Researcher: The target is a probable chorismate pyruvate-lyase from Ferrimonas: MQALIAAMEQPLPPALASWLQDRNSLTLRLKTQCRQFDVQRLAEGRELALDSGPGWQVGDPLWQREVLLLLDGVPWVYALTEVPLATLAAGDIDFPSLGERPLGELLFTNDRLSRGELHLTRHDHKSRAGRVALELGQNFSEPLWGRSRQFTLSGRPLRVNEIFLPAAEQALKAGLD

The starting design is a 67-residue minibinder: SMTDAELQRALERKFEKYVIIYLEFLLRQAQKEMGEARGAGNRKDIRFLRAVLRALRAVLRRKRAAQ

How does it sit?

Modeller: Every structure and outcome here is a computed prediction, unconfirmed by experiment. The binder's second helix supplies most of the interface. Its Ile21, Tyr22 and Phe25 cover a strand surface formed by target Leu118, Leu120, Arg122 and Trp145. Binder Phe15 and Leu26 meet Met8 on the target's N-terminal helix, while the binder's third helix rests against target Met1.

Researcher: What happens with isoleucine 21 to glutamate?

Modeller: Binder Ile21 lies against target Gln21, Leu118 and Leu120. Predicted binding is far weaker after the swap, and no reliable pose emerges. The likely cause is the cost of burying a charge against two leucines.

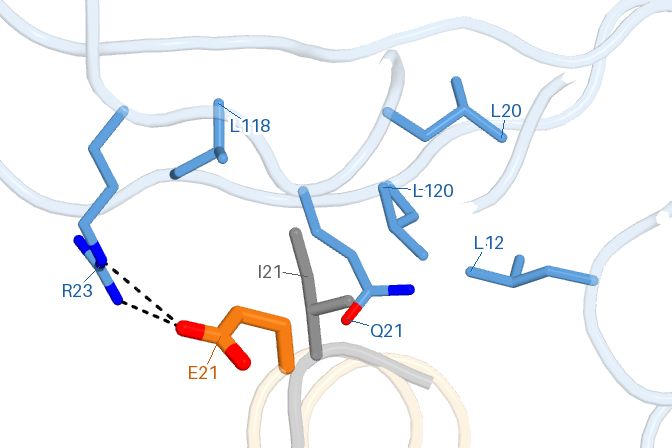
Isoleucine 21 to glutamate, with the old side chain gray, the new one orange, and target residues including Gln21, Leu118 and Leu120 blue. In every panel, a dashed line is a polar contact in that particular model; only those that persist from model to model count as bonds in the text.

Researcher: And phenylalanine 25 to isoleucine?

Modeller: Binder Phe25 covers target Leu120, Arg122 and Trp145. This design ranks far lower, with no dependable placement on the target. Being hydrophobic is apparently not enough: isoleucine is shorter and branches next to the backbone, so it may lack the reach or shape for this patch.

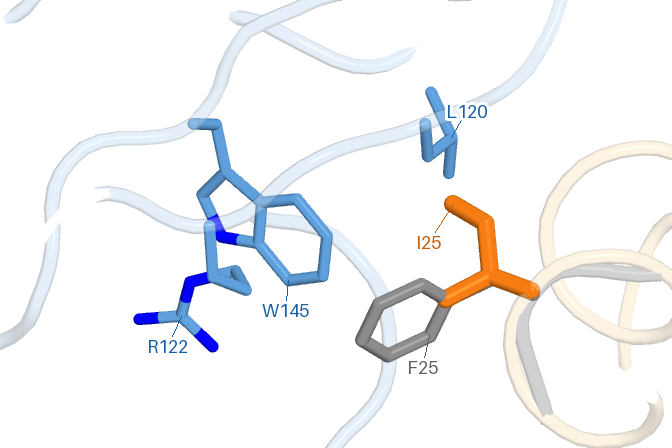
Phenylalanine 25 to isoleucine, overlaid on the earlier pose beside target Leu120, Arg122 and Trp145.

Researcher: What about phenylalanine 25 to aspartate, alanine 30 to isoleucine and leucine 49 to phenylalanine?

Modeller: Binder Phe25 occupies that same patch, Ala30 grazes target Leu4, and Leu49 touches target Met1. The predicted effect is strongly negative, and the pose is uncertain. A short, charged aspartate plausibly suits the patch poorly, though the three swaps cannot be separated.

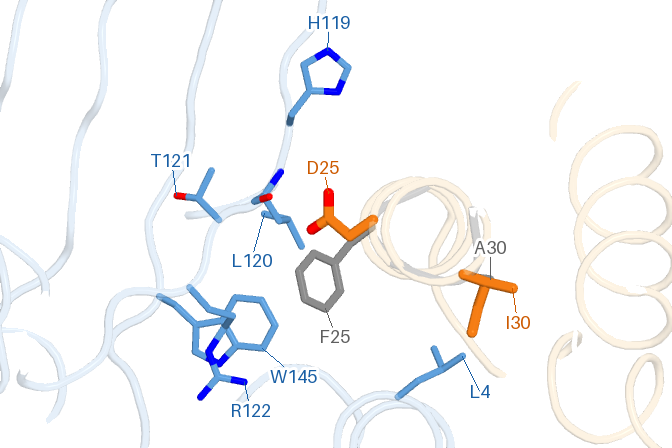
Phenylalanine 25 to aspartate and alanine 30 to isoleucine, overlaid on the earlier pose near target Leu4, Leu120, Arg122 and Trp145.

Researcher: How do tyrosine 22 to leucine and leucine 26 to phenylalanine fare?

Modeller: Binder Tyr22 hydrogen-bonds to the backbone of target Ala7 and Gln10 and nestles among Gln10, Pro11, Leu12 and Trp145. Binder Leu26 contacts target Ala7 and Met8. Predicted binding is about unchanged, so the start remains the working design. Leu22 loses the hydrogen bonds but reaches target Leu120, and Phe26 keeps the same partners. Binder Arg28 gains a bond to the target's Leu120 backbone, and Phe48 meets target Ile5. Gains and losses may cancel.

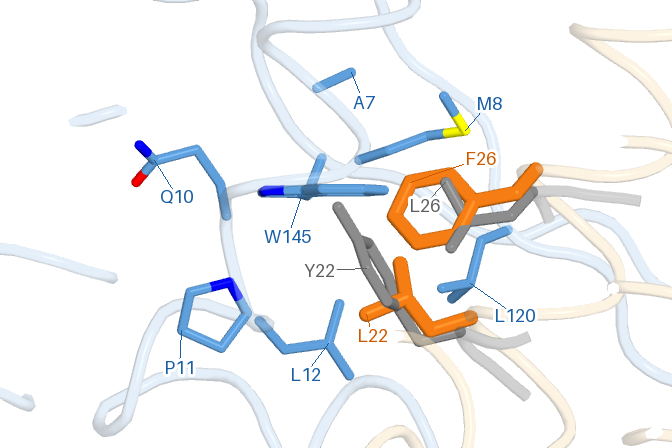
Tyrosine 22 to leucine and leucine 26 to phenylalanine, with target Ala7, Met8, Pro11, Leu120 and Trp145.

Researcher: What about isoleucine 21 to leucine with tyrosine 22 to phenylalanine?

Modeller: Binder Ile21 touches target Gln21, Leu118 and Leu120, while Tyr22 makes those backbone bonds. The pair is predicted to bind better and becomes the working design. Leu21 keeps the same neighbours, Phe22 sits among target Pro11, Leu12, Leu120 and Trp145, and binder Arg28 again bonds to the target's Leu120 backbone. This largely nonpolar pocket may prefer a ring without a hydroxyl, although either swap could contribute.

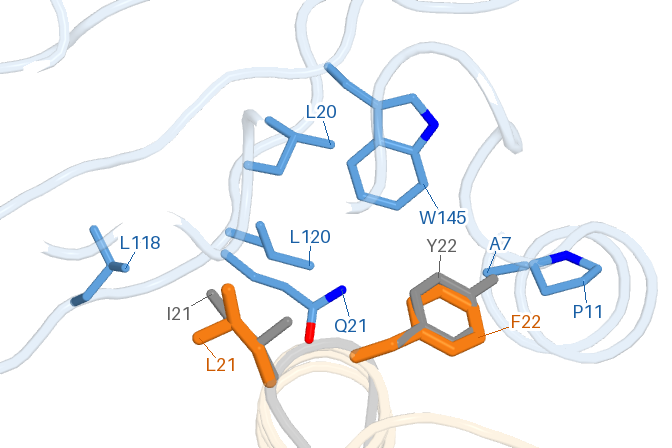
Isoleucine 21 to leucine and tyrosine 22 to phenylalanine, with target Pro11, Leu118, Leu120 and Trp145.

Researcher: And glutamate 12 to aspartate with leucine 21 to isoleucine?

Modeller: Binder Glu12, in the first helix, has no lasting target contact, and Leu21 meets target Gln21, Leu118 and Leu120. The design underperforms badly in silico and finds no convincing pose. The contacts do not explain this, since isoleucine fits there in the starting design. Aspartate might weaken the first helix, but that is conjecture.

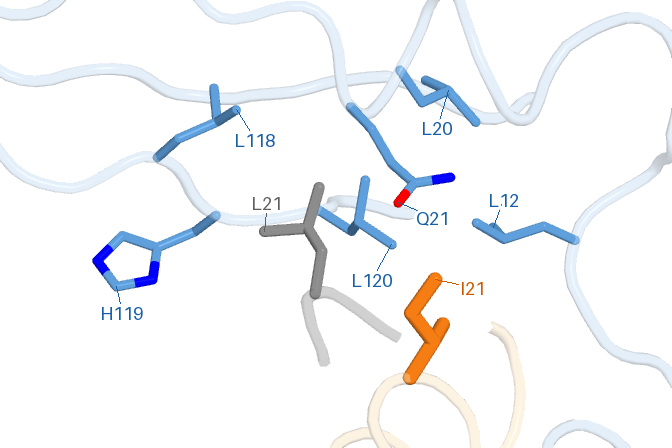
Leucine 21 to isoleucine, overlaid on the earlier pose beside target Gln21, Leu118 and Leu120.

Researcher: What comes of tyrosine 18 to histidine, leucine 21 to isoleucine and phenylalanine 25 to methionine?

Modeller: Tyr18, in a binder loop, bonds to the target's Met8 backbone and leans on Pro11. Binder Leu21 and Phe25 cover the strand surface around target Leu120. Predicted binding is stronger, and all three swaps carry forward. His18 only brushes target Pro11, while Ile21 and Met25 retain their predecessors' partners. Binder Phe22 gains target Gln10, and binder Gln29 gains target Ala3 and Leu4. Long, flexible methionine may fit where isoleucine at 25 does not, but no single swap can take the credit.

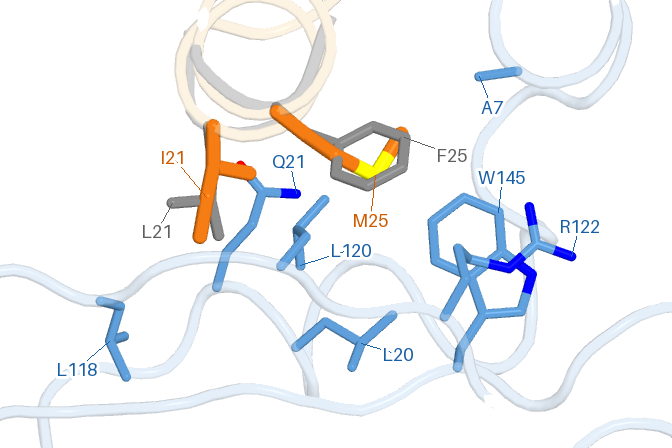
Leucine 21 to isoleucine and phenylalanine 25 to methionine, with target Leu118, Leu120, Arg122 and Trp145.

Researcher: How about valine 19 to tyrosine and aspartate 45 to glutamate?

Modeller: Val19, in the binder loop, touches target Gln21, and Asp45, in the third helix, touches target Met1. This ranks far below the working design. Tyr19 adds target Leu12 and Ala17, and Glu45 keeps its contact. However, binder Phe22, Gln29 and Leu49 lose target Leu12, Ala3 and Met1, respectively. The bulky tyrosine may nudge the binder out of position.

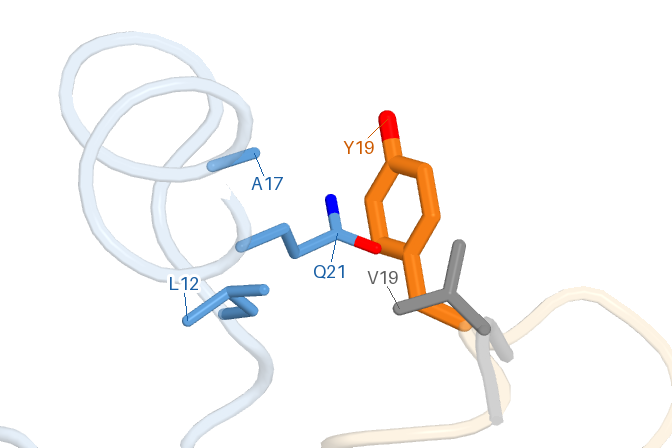
Valine 19 to tyrosine, with target Leu12, Ala17 and Gln21.

Researcher: And valine 19 to proline?

Modeller: Again the binder's valine starts against target Gln21. The predicted effect is positive, and this becomes the working design. Pro19 only skims target Leu12 and Gln21, but binder His18 now settles onto target Pro11. Proline restricts the backbone, so the benefit probably comes from loop shape more than direct contact.

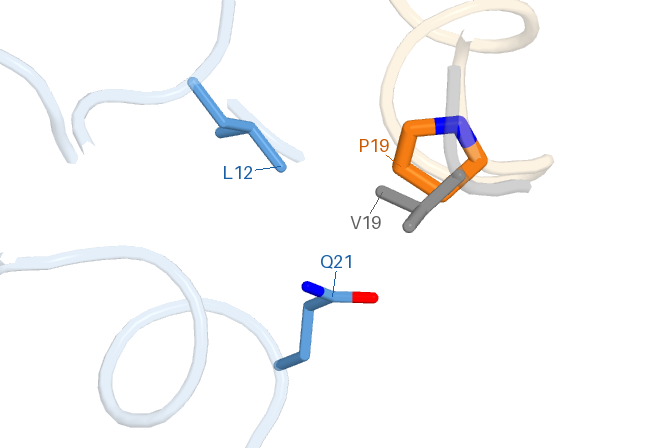
Valine 19 to proline, with target Leu12 and Gln21.

Researcher: What does phenylalanine 22 to leucine do?

Modeller: Binder Phe22 contacts target Gln10, Pro11, Leu120 and Trp145. With leucine, the design is predicted to bind worse. Leu22 trades target Gln10 for Leu12, and other contacts shift: binder His18, for example, leaves target Pro11 and bonds to the Met8 backbone. The broad ring likely fills this pocket better.

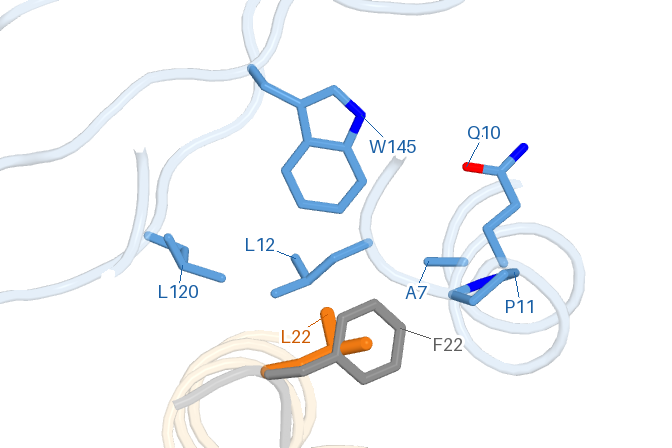
Phenylalanine 22 to leucine, with target Gln10, Pro11, Leu12, Leu120 and Trp145.

Researcher: What about isoleucine 21 to valine with methionine 25 to isoleucine?

Modeller: Binder Ile21 meets target Gln21, Leu118 and Leu120, and Met25 spans target Leu120, Arg122 and Trp145. Predicted binding is much weaker, leaving the placement unresolved. Both swaps probably reduce reach across the strands. Isoleucine at 25 already ranks far lower on its own, so valine's share is unclear.

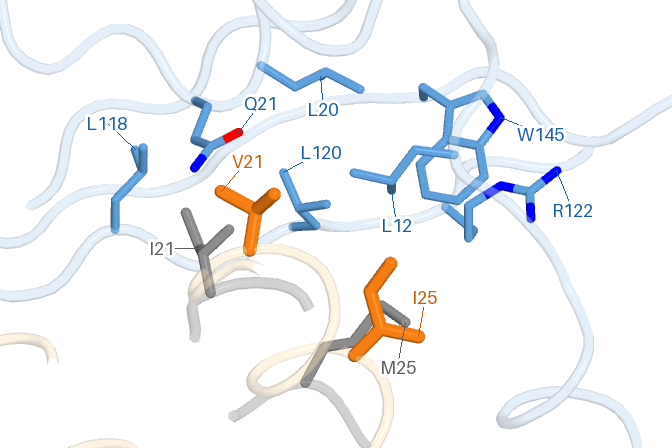
Isoleucine 21 to valine and methionine 25 to isoleucine, with target Leu118, Leu120, Arg122 and Trp145.

Researcher: And phenylalanine 15 to arginine with arginine 28 to glutamine?

Modeller: Binder Phe15 rests on target Met8. Binder Arg28 lies along target His119, hydrogen-bonding to it and to the Leu120 backbone. The design ranks much lower and has no trustworthy pose. A charge beside the methionine could be costly, and glutamine may be too short to keep arginine's bonds.

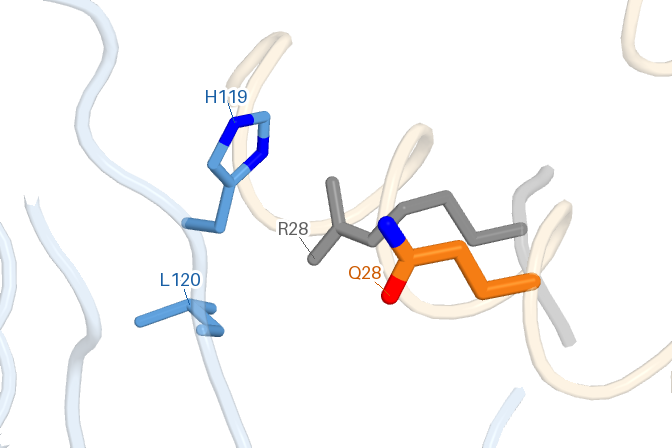
Arginine 28 to glutamine, with target His119 and Leu120.

Researcher: How do lysine 14 to tyrosine, leucine 26 to lysine and phenylalanine 48 to methionine fare?

Modeller: Binder Lys14 touches target Met8, Leu26 touches target Ala7 and Met8, and Phe48 touches target Met1. Together the swaps greatly underperform in silico, with no clear bound arrangement. Lysine at 26 is a plausible culprit because it brings charge to a nonpolar contact, but its effect is not isolated.

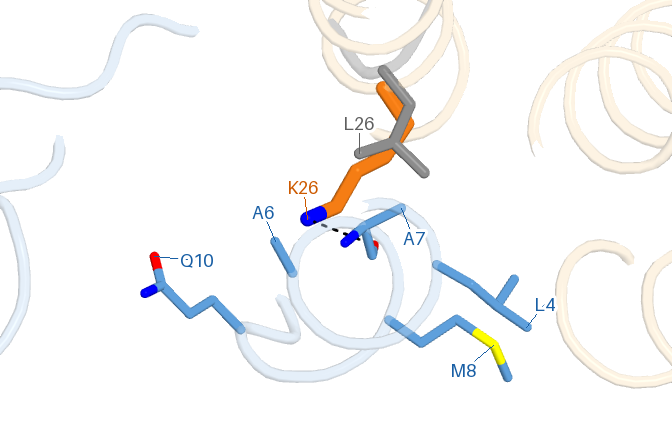
Leucine 26 to lysine, with target Leu4, Ala7 and Met8.

Researcher: What about isoleucine 21 to serine, arginine 28 to asparagine and glutamate 33 to tryptophan?

Modeller: Binder Ile21 and Arg28 hold the target strand from Leu118 to Leu120. Binder Glu33 lies against target Met1 and Leu4 and bonds to their backbones. The design is predicted to bind far worse, and its pose is unreliable. Serine likely gives up hydrophobic coverage, while asparagine and tryptophan may disrupt the two polar anchors.

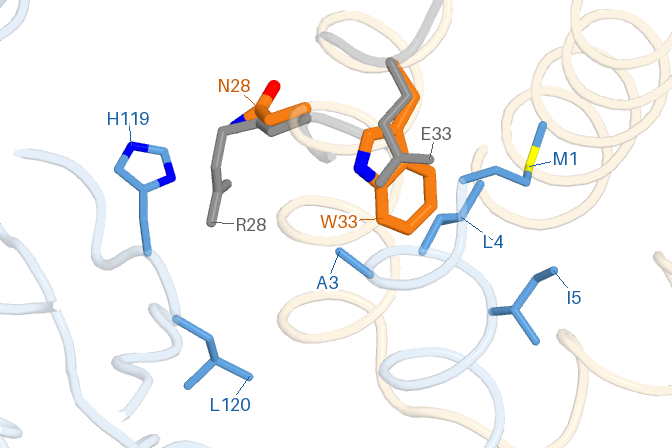
Glutamate 33 to tryptophan and arginine 28 to asparagine, overlaid on the earlier pose near target Met1, Leu4, His119 and Leu120.

Researcher: And glutamate 16 to serine, proline 19 to valine and phenylalanine 22 to tyrosine?

Modeller: Binder Glu16, in the first helix, has no consistent partner. Pro19 skims target Leu12 and Gln21, and Phe22 fills the pocket by target Pro11 and Leu120. The predicted effect is negative. Ser16 stays unengaged, Val19 meets target Gln21, and Tyr22 bonds to the target's Ala7 backbone but loses Gln10 and Leu120. Binder His18 also leaves target Pro11. Undoing the proline probably accounts for some of the drop, and the added hydrogen bond does not make up for it.

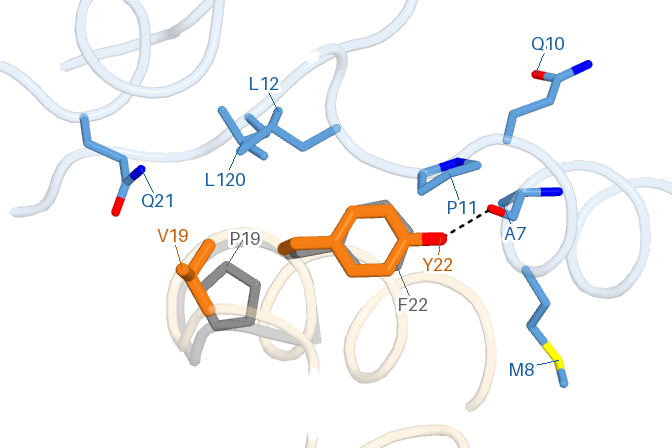
Phenylalanine 22 to tyrosine and proline 19 to valine, with target Ala7, Pro11, Gln21 and Leu120.

Researcher: What happens with histidine 18 to tyrosine, phenylalanine 22 to histidine and arginine 54 to lysine?

Modeller: Binder His18 rests on target Pro11, and Phe22 on target Gln10, Pro11, Leu120 and Trp145. Arg54, in the binder's third helix, makes no regular contact. This design ranks lower. Tyr18 adds a bond to the target's Met8 backbone, and Lys54 stays free. His22 gains target Leu12 but loses Gln10 and Leu120, suggesting that a smaller, more polar ring suits the pocket less well, though the other swaps may matter.

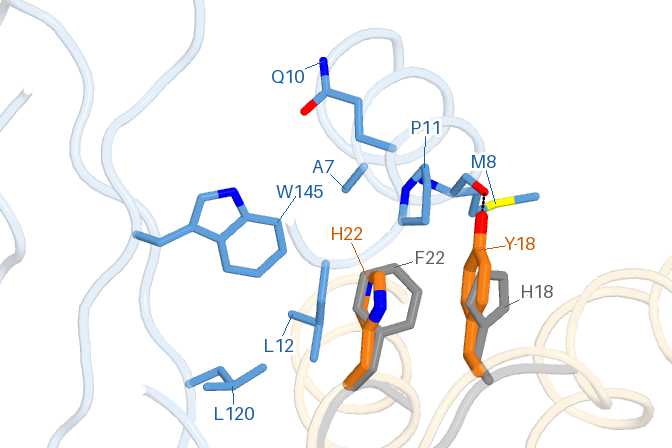
Phenylalanine 22 to histidine and histidine 18 to tyrosine, with target Met8, Pro11, Leu120 and Trp145.

Researcher: Which design comes out best overall?

Modeller: The one carrying tyrosine 18 to histidine, valine 19 to proline, tyrosine 22 to phenylalanine and phenylalanine 25 to methionine. It ranks far higher than the start, with a confidently predicted interface: SMTDAELQRALERKFEKHPIIFLEMLLRQAQKEMGEARGAGNRKDIRFLRAVLRALRAVLRRKRAAQ

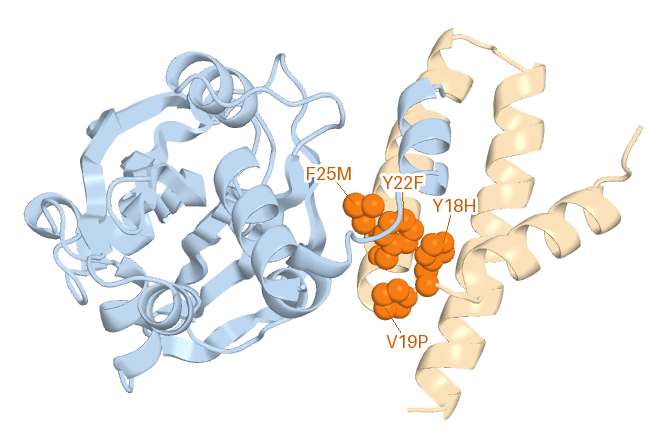
The final complex, with the target pale blue, the binder pale orange and side chains that differ from the start as orange spheres.

Researcher: So what does this target want from a binder?

Modeller: The predictions favor a hydrophobic core around target Leu120: isoleucine or leucine at binder position 21, phenylalanine at 22, and methionine or phenylalanine at 25. They also favor proline at 19, apparently to shape the loop. Around that core, the best design keeps Phe15 and Leu26 on target Met8, Arg28 bonded to target His119 and Leu120, and Glu33 bonded to the target's N-terminal backbone, although evidence for these comes only from combined swaps.

The clearest things to avoid are glutamate at binder position 21, isoleucine at 25 and leucine in place of Phe22. Less directly, the predictions argue against charge at 15, 25 or 26, bulk at 19, and trading nonpolar contact at 22 for a hydrogen bond.